Tuning a helical minibinder against a DUF2948 family protein

A tryptophan on a short helix is the landmark of this site, which also takes in a longer helix and a sheet studded with arginines. The target is a DUF2948 family protein from Oceanibaculum nanhaiense, possibly just one domain of it, and the binder has 73 residues in three helices.

Target sequence: MTDFRPLKLRGEDAEDMAVIAACLQDAVVPVEDMLFRPGSENAPGEFVMVAQRFRWEMLGPDEKPVEGDRYERVLCGITFQGVHRTRLSGIDRKGDRDGLLSLLTLVATEEQGAARIDLVFAGDKAIRLEVARPDCTLEDYGLPWPTIFRPRHPAAG

Starting binder: SESDDESREQLRELRKEMGGRIKKNIERSKEILLLLLSEYEAEKNAEDEDGDDSEDLEEAMQFIKDALKALFN

Predicted starting complex, target first:
Amino acid sequence: MTDFRPLKLRGEDAEDMAVIAACLQDAVVPVEDMLFRPGSENAPGEFVMVAQRFRWEMLGPDEKPVEGDRYERVLCGITFQGVHRTRLSGIDRKGDRDGLLSLLTLVATEEQGAARIDLVFAGDKAIRLEVARPDCTLEDYGLPWPTIFRPRHPAAG
Amino acid sequence: SESDDESREQLRELRKEMGGRIKKNIERSKEILLLLLSEYEAEKNAEDEDGDDSEDLEEAMQFIKDALKALFN
Repeated sequence: MTDFRPLKLRGEDAEDMAVIAACLQDAVVPVEDMLFRPGSENAPGEFVMVAQRFRWEMLGPDEKPVEGDRYERVLCGITFQGVHRTRLSGIDRKGDRDGLLSLLTLVATEEQGAARIDLVFAGDKAIRLEVARPDCTLEDYGLPWPTIFRPRHPAAG
Repeated sequence: SESDDESREQLRELRKEMGGRIKKNIERSKEILLLLLSEYEAEKNAEDEDGDDSEDLEEAMQFIKDALKALFN
């Protein structure tokens, strides 16, 4: 049994979010586990997702995963606070409910007392969160499990 | 708080241990956003729209442009 040091991160600006985005590169996100909890006039909403994240922090700074080698994934919860609106692109909530999305990138953008979080997934799918400011927690849950690194195939030719 | 202190320390350690990967991910994000913007532009030009879809698409494109500007600065 390897020692497990779970991540418990809170990103509060674009620089923090860049770290979180790197930790979530190629994470697998089930559509059914995405939850938007709408806010009220006095309590802003939040957006929650669960991800099976690749444990990139166990690799060296420039190390690339090798096809066929064993690495680790871990389950994590990701919560965005202060969300007053969500917009989906390319995602049919009913038709994609059982789907698994591969998270390609997460970008935080700030402007004039507001901010946006763009979650971009493989297959031209995206979620945009309109937020008061970047405020994101990432918390690992449970024990990591081994995974074999395999390059992804293009979905359509 | 105690949770905030742990997070700050972990972020510091990740920046040290994953600095090169973080930089590469930022460059990858620029490429992904440029591709997505190009696909949205193609979708807009292909559609003869005067409905909500066109308004949503323009708004999405503007968000992507703003994100690119922030990343390139």

Nothing here is measured: the structures are computed, and the effect of each substitution is inferred from them. Each mutant is built on the best design so far, the baseline, and compared with it. Substitutions always refer to the binder.

Start with Q10->I/I22->W/S29->Q. Q10 hydrogen bonds to the backbone of target P6 and K8, I22 rests on target A18, V19 and A22, and S29 hydrogen bonds to target T105. With these substitutions present, the binder's hold is predicted to loosen. No reliable pose emerges, so lost hydrogen bonding and an oversized tryptophan are only suspects.

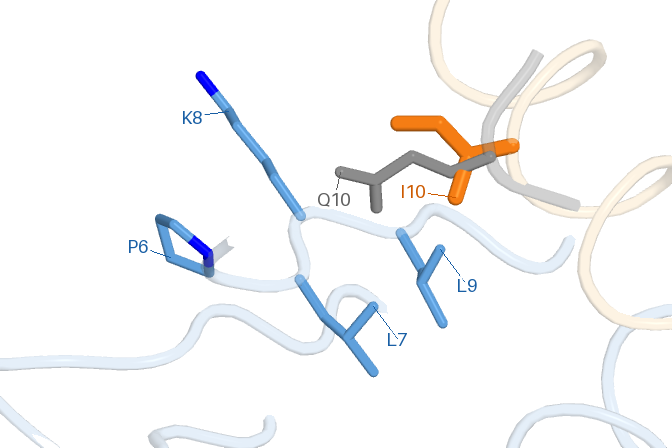
Q10->I beside target P6, L7, K8 and L9, with the old side chain gray, the new one orange and the target's residues blue. Here and below, any dashes link polar atoms that lie close in one sampled model; only those that persist from model to model count as bonds in the text.

R21->Y replaces a helix 2 arginine that lies against target W56 and hydrogen bonds to the backbone of target G60 and E63. Against the baseline, it is predicted to make a poorer binder. Its placement is too uncertain to read, but a rigid tyrosine probably cannot mimic arginine's reach to that loop.

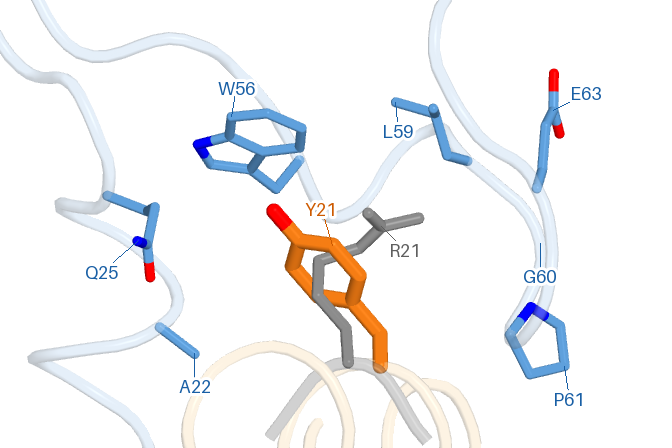
R21->Y near target W56, L59, G60 and E63.

A60->L enlarges a helix 3 residue with no consistent target contact. From the prediction, this mutant seems to bind far more strongly than the baseline. L60 packs against target D124, binder Y40 gains a hydrogen bond to that aspartate, and binder E39 no longer sits near its like charge. Leucine probably fills a gap and settles the binder into a better position. It is carried forward.

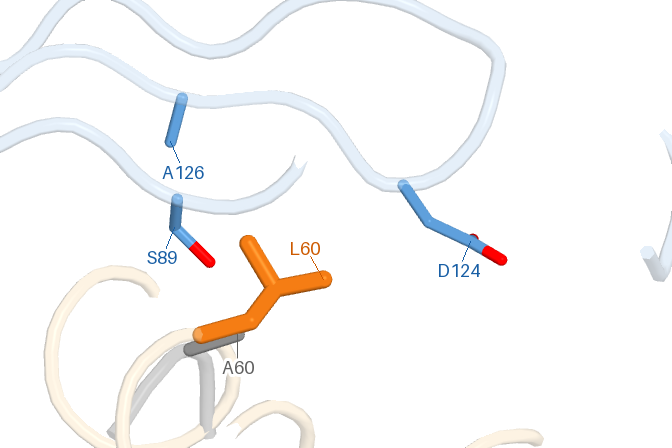
A60->L near target S89, D124 and A126, with the old binder laid onto the new pose.

D66->W swaps out a helix 3 aspartate that forms a salt bridge with target R128. The predicted call is much worse. W66 leans on target R116, but the bridge is gone, suggesting that these arginines prefer an opposite charge to an aromatic face.

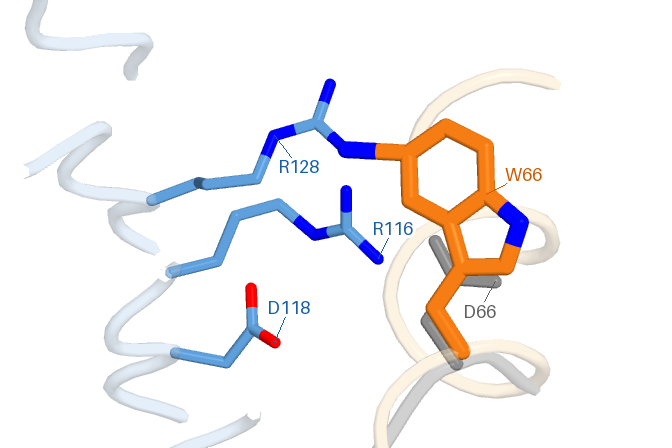
D66->W among target R116, D118 and R128.

R21->I/R28->F changes two helix 2 arginines. R21 touches target W56 and L59 and bonds to the adjoining loop, while R28 packs on target Q25, pairs with D26 and hydrogen bonds to the L104 backbone. Predicted binding deteriorates. I21 keeps the nonpolar contacts, but F28 only grazes target L104. Both arginines' polar links vanish, a plausible cause, though the cost cannot be divided between them.

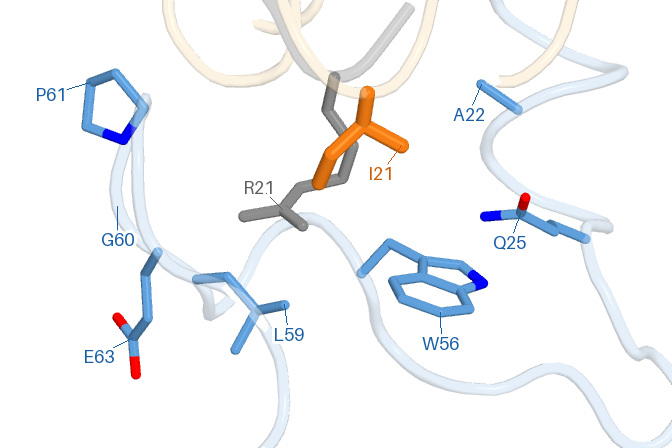
R21->I near target W56, L59, G60 and E63.

N25->S/R28->K is chemically milder. N25 rests on target A22, and R28 holds target Q25, D26 and L104. With both substitutions in place, the modelled grip loosens sharply. S25 still touches target A22 and K28 still pairs with target D26, but lysine misses the other partners, and binder L60 leaves target D124. Keeping the charge is apparently not enough to rescue this pair.

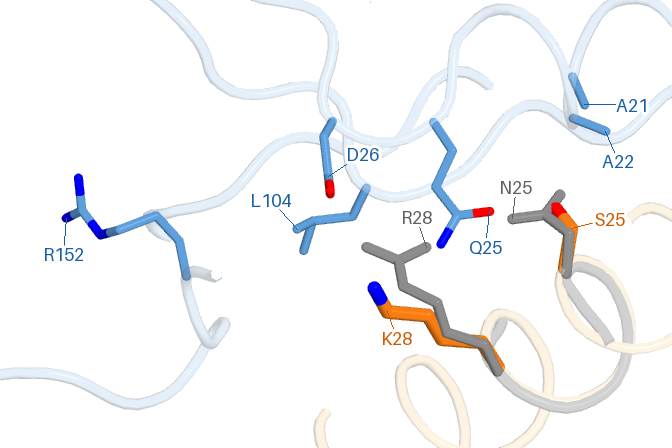
N25->S and R28->K near target A22, Q25, D26 and L104.

R15->N/F63->R acts at both ends of the site. R15 packs on target V19 and forms salt bridges with E15 and D16, while F63 lies on target A126 and R128. This is predicted to leave a much poorer binder than the baseline, with no trustworthy pose. Charge could explain either half, since a positive residue leaves an acidic patch and another arrives beside the target's arginines.

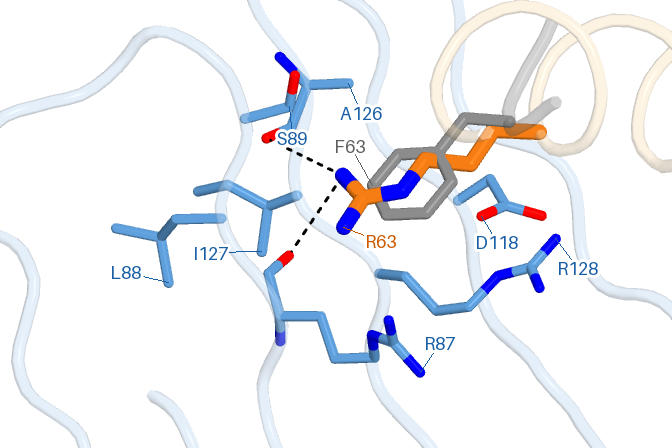
F63->R near target R87, D118, A126 and R128.

Now take N25->S alone, at the position resting on target A22. The mutant seems, in prediction, to bind far more weakly than the baseline. Serine still touches that alanine, so the contacts do not explain the drop. This substitution could account for the earlier N25->S/R28->K result by itself, leaving lysine's effect unknown.

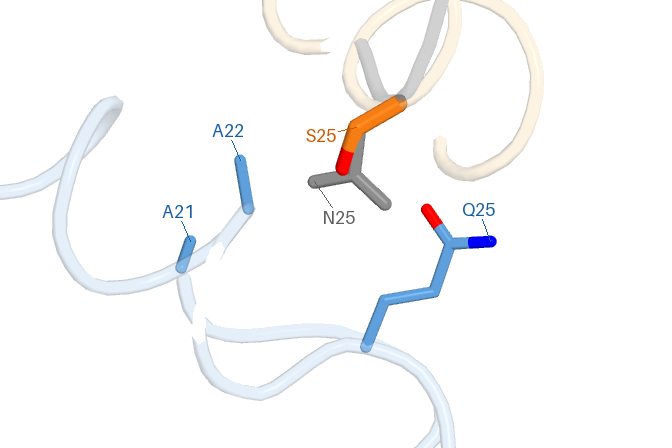
N25->S beside target A21, A22 and Q25.

In S7->P/I22->V, the helix 1 serine touches target L9 and R10 and hydrogen bonds to the R10 backbone, and the isoleucine covers target A18, V19 and A22. The computed call is better. P7 extends the packing to target K8, with a main-chain hydrogen bond to R10, and binder R8 now reaches target R10 and E12. V22 keeps target A18 and V19. Proline, often comfortable near the start of a helix, may steady this end, but credit belongs to the pair and both are kept.

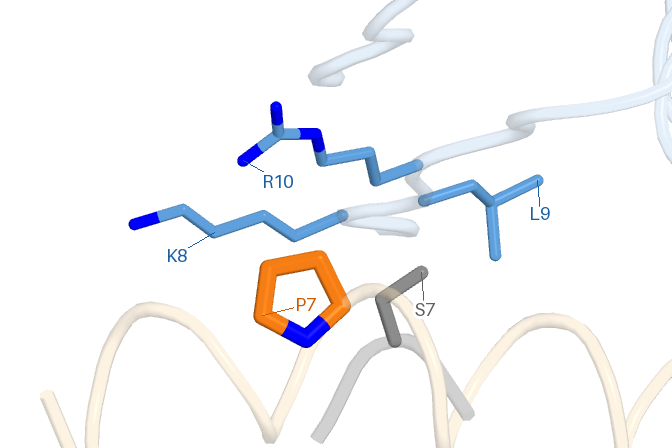
S7->P against target K8, L9 and R10.

V22->Y/E59->Y replaces the valine on target A18 and V19 and a helix 3 glutamate paired with target R87. Binding is predicted to deteriorate badly. Y22 retains only target V19, Y59 touches target S89 with no salt bridge, and binder R21 slips off target W56. A large ring may prop the helices apart, as tryptophan might have earlier, though the lost charge is another candidate.

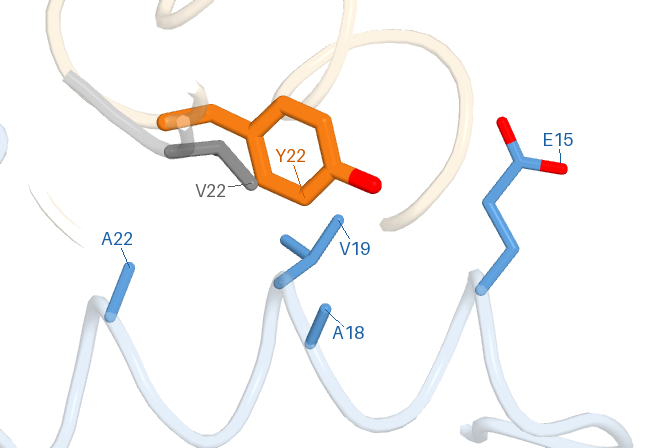
V22->Y facing target E15, A18, V19 and A22.

Next is I26->K/F63->I/A67->S. I26 just brushes target A18, F63 lies across target R87, A126 and R128, and A67 touches target V107. Provided all three are present, the hold is expected to tighten. K26 has no lasting target contact, I63 packs on target D118 and R128, and S67 stays on target V107. A more compact residue at 63 may sit better on the sheet, but nothing isolates it. All three join the baseline.

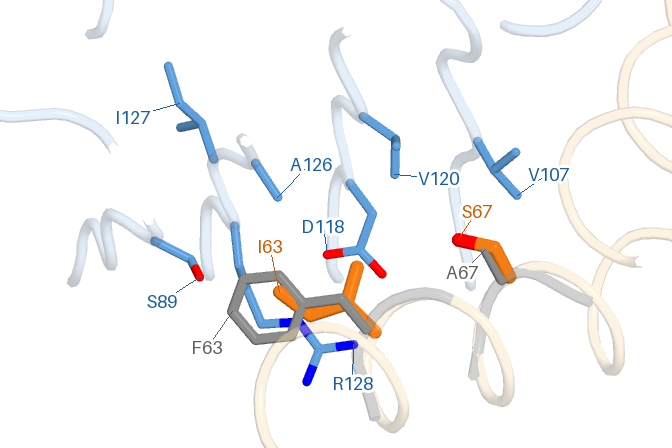
F63->I and A67->S over target V107, D118, A126 and R128.

R8->E/L11->V/R15->Y reworks helix 1. R8 pairs with target E12 while close to target R10, L11 nestles among target L9, D16, V19 and I20, and R15 packs on target E15 and V19. The predicted result is a far poorer binder than the baseline. E8 gains a salt bridge to target R10 but faces the like charge of E12. V11 loses target I20, and Y15 loses target E15. Shallower packing and less positive charge by an acidic patch could both contribute.

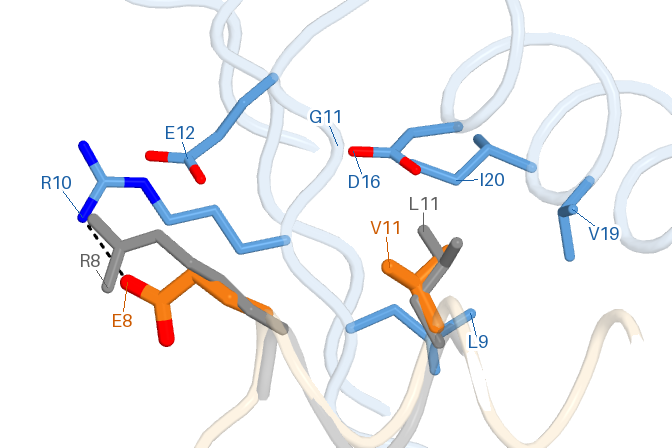
L11->V and R8->E near target L9, R10, E12, V19 and I20.

L11->Q/L14->Y/G19->F takes that same L11, along with L14, which sits on target L7, L9 and V19, and a loop glycine that skims target P61. As modelled, the mutant appears to bind much more weakly. Q11 makes only glancing contact, Y14 adds target C23, and F19 finds no stable partner. Binder P7 also loses its hydrogen bond. A polar residue in the hydrophobic patch is a likely culprit, although the loop may miss glycine's flexibility too.

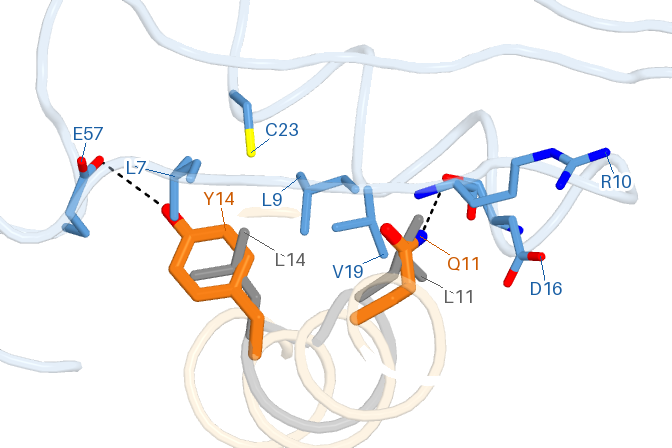
L14->Y and L11->Q near target L7, L9, V19 and C23.

Q62->E adds a charge at a helix 3 position with no regular target contact. The predicted call is no real difference. E62 does form a salt bridge with target R128, but exposed ion pairs often barely repay the water they displace. The baseline stays.

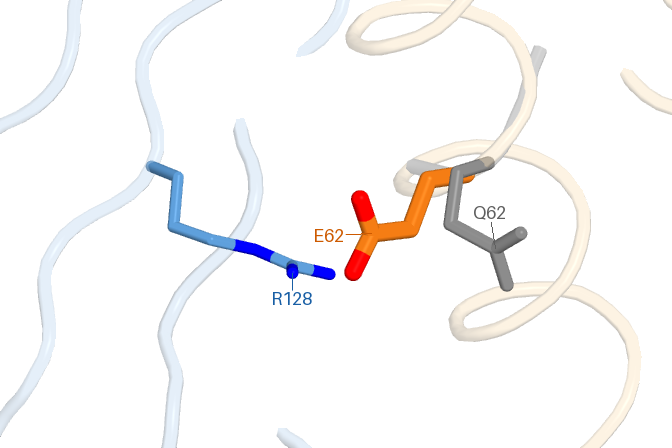
Q62->E beside target R128.

In E6->S/P7->S/I63->M, E6 has no settled partner, P7 lies along target K8, L9 and R10, and I63 touches target D118 and R128. Computed binding falls steeply. S6 remains free, and M63 keeps isoleucine's partners while adding a backbone hydrogen bond to target R128. S7 still bonds to target R10 but packs only on L9, and binder L11 loses target I20. That fits proline helping to seat helix 1, without proving it.

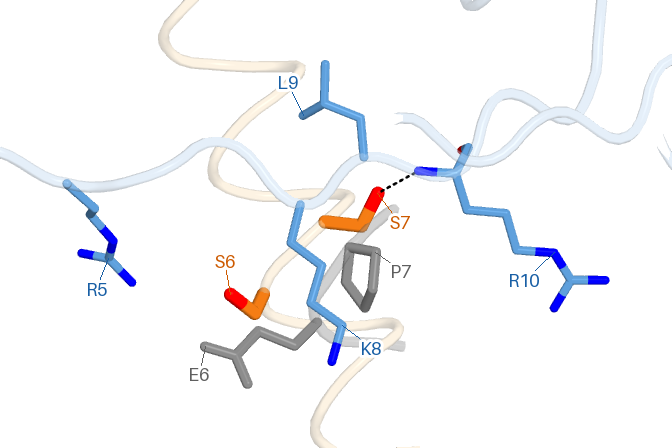
P7->S and E6->S near target R5, K8, L9 and R10.

D53->E lengthens a helix 3 acid that has no steady contact with the target. With it present, the hold is predicted to stay about the same. E53 is equally uninvolved, which probably explains the tolerance, although binder R28 drops its hydrogen bond to target L104. The substitution is not kept.

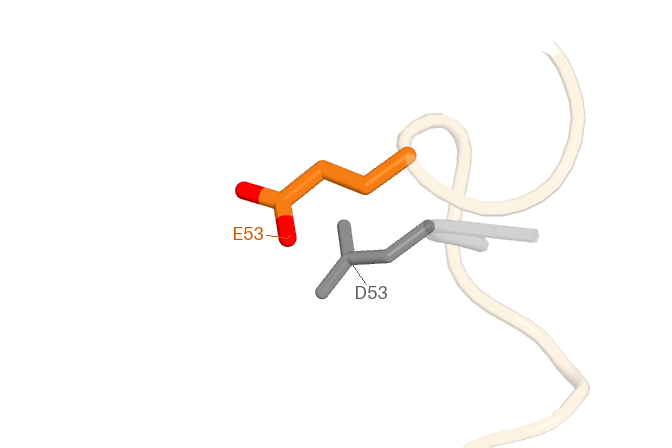
D53->E, with no target residue close enough to be drawn.

S3->G/D56->M changes a serine clear of the target and an aspartate that barely reaches target S89. Against the baseline, predicted binding is essentially unchanged. G3 stays clear and M56 only brushes target S89 and G90, so both are probably too peripheral to matter much. Neither is kept.

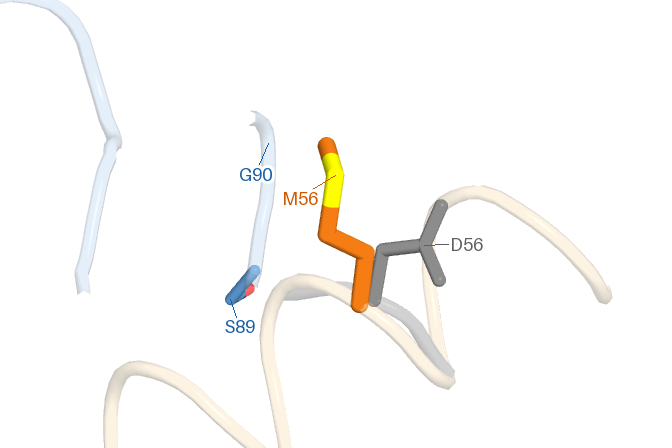
D56->M near target S89 and G90.

The best design overall carries S7->P/I22->V/I26->K/A60->L/F63->I/A67->S. Its modelled interface is confident, and it is predicted to bind far better than the starting binder.

Final binder: SESDDEPREQLRELRKEMGGRVKKNKERSKEILLLLLSEYEAEKNAEDEDGDDSEDLEELMQIIKDSLKALFN

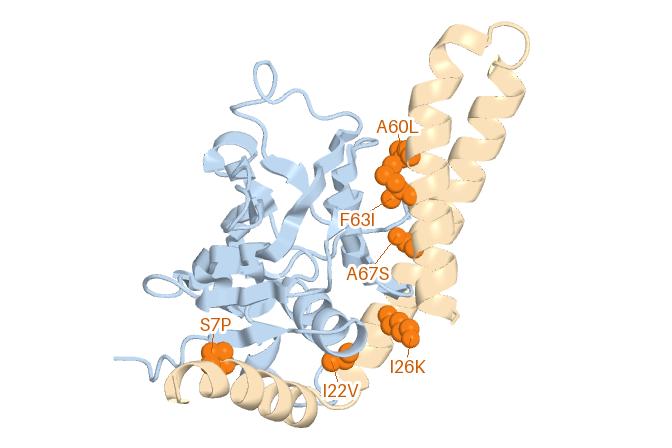
The whole final complex, target pale blue and binder pale orange, with side chains that differ from the start as orange spheres.

So what do the predictions favor? On helix 1, they favor leucines at 11 and 14 over the hydrophobic patch around target L9 and V19, arginines at 8 and 15 by the target's acidic residues, and proline at 7. On helix 2, they favor R21 for target W56 and its loop, R28 for target D26, a compact aliphatic residue at 22, and asparagine over serine at 25. On helix 3, they favor leucine at 60 against target D124, isoleucine at 63, a small residue at 67, and aspartate at 66 to meet target R116 and R128.

The preferences at 21, 25, 60 and 66 rest on single substitutions, while the others come from combinations and are less certain. The predictions argue against large rings at 22, a shorter or polar residue at 11, and trading the charges at 21 or 66 for aromatic bulk. They show little to gain from an extra salt bridge at 62 or from changes at the rim.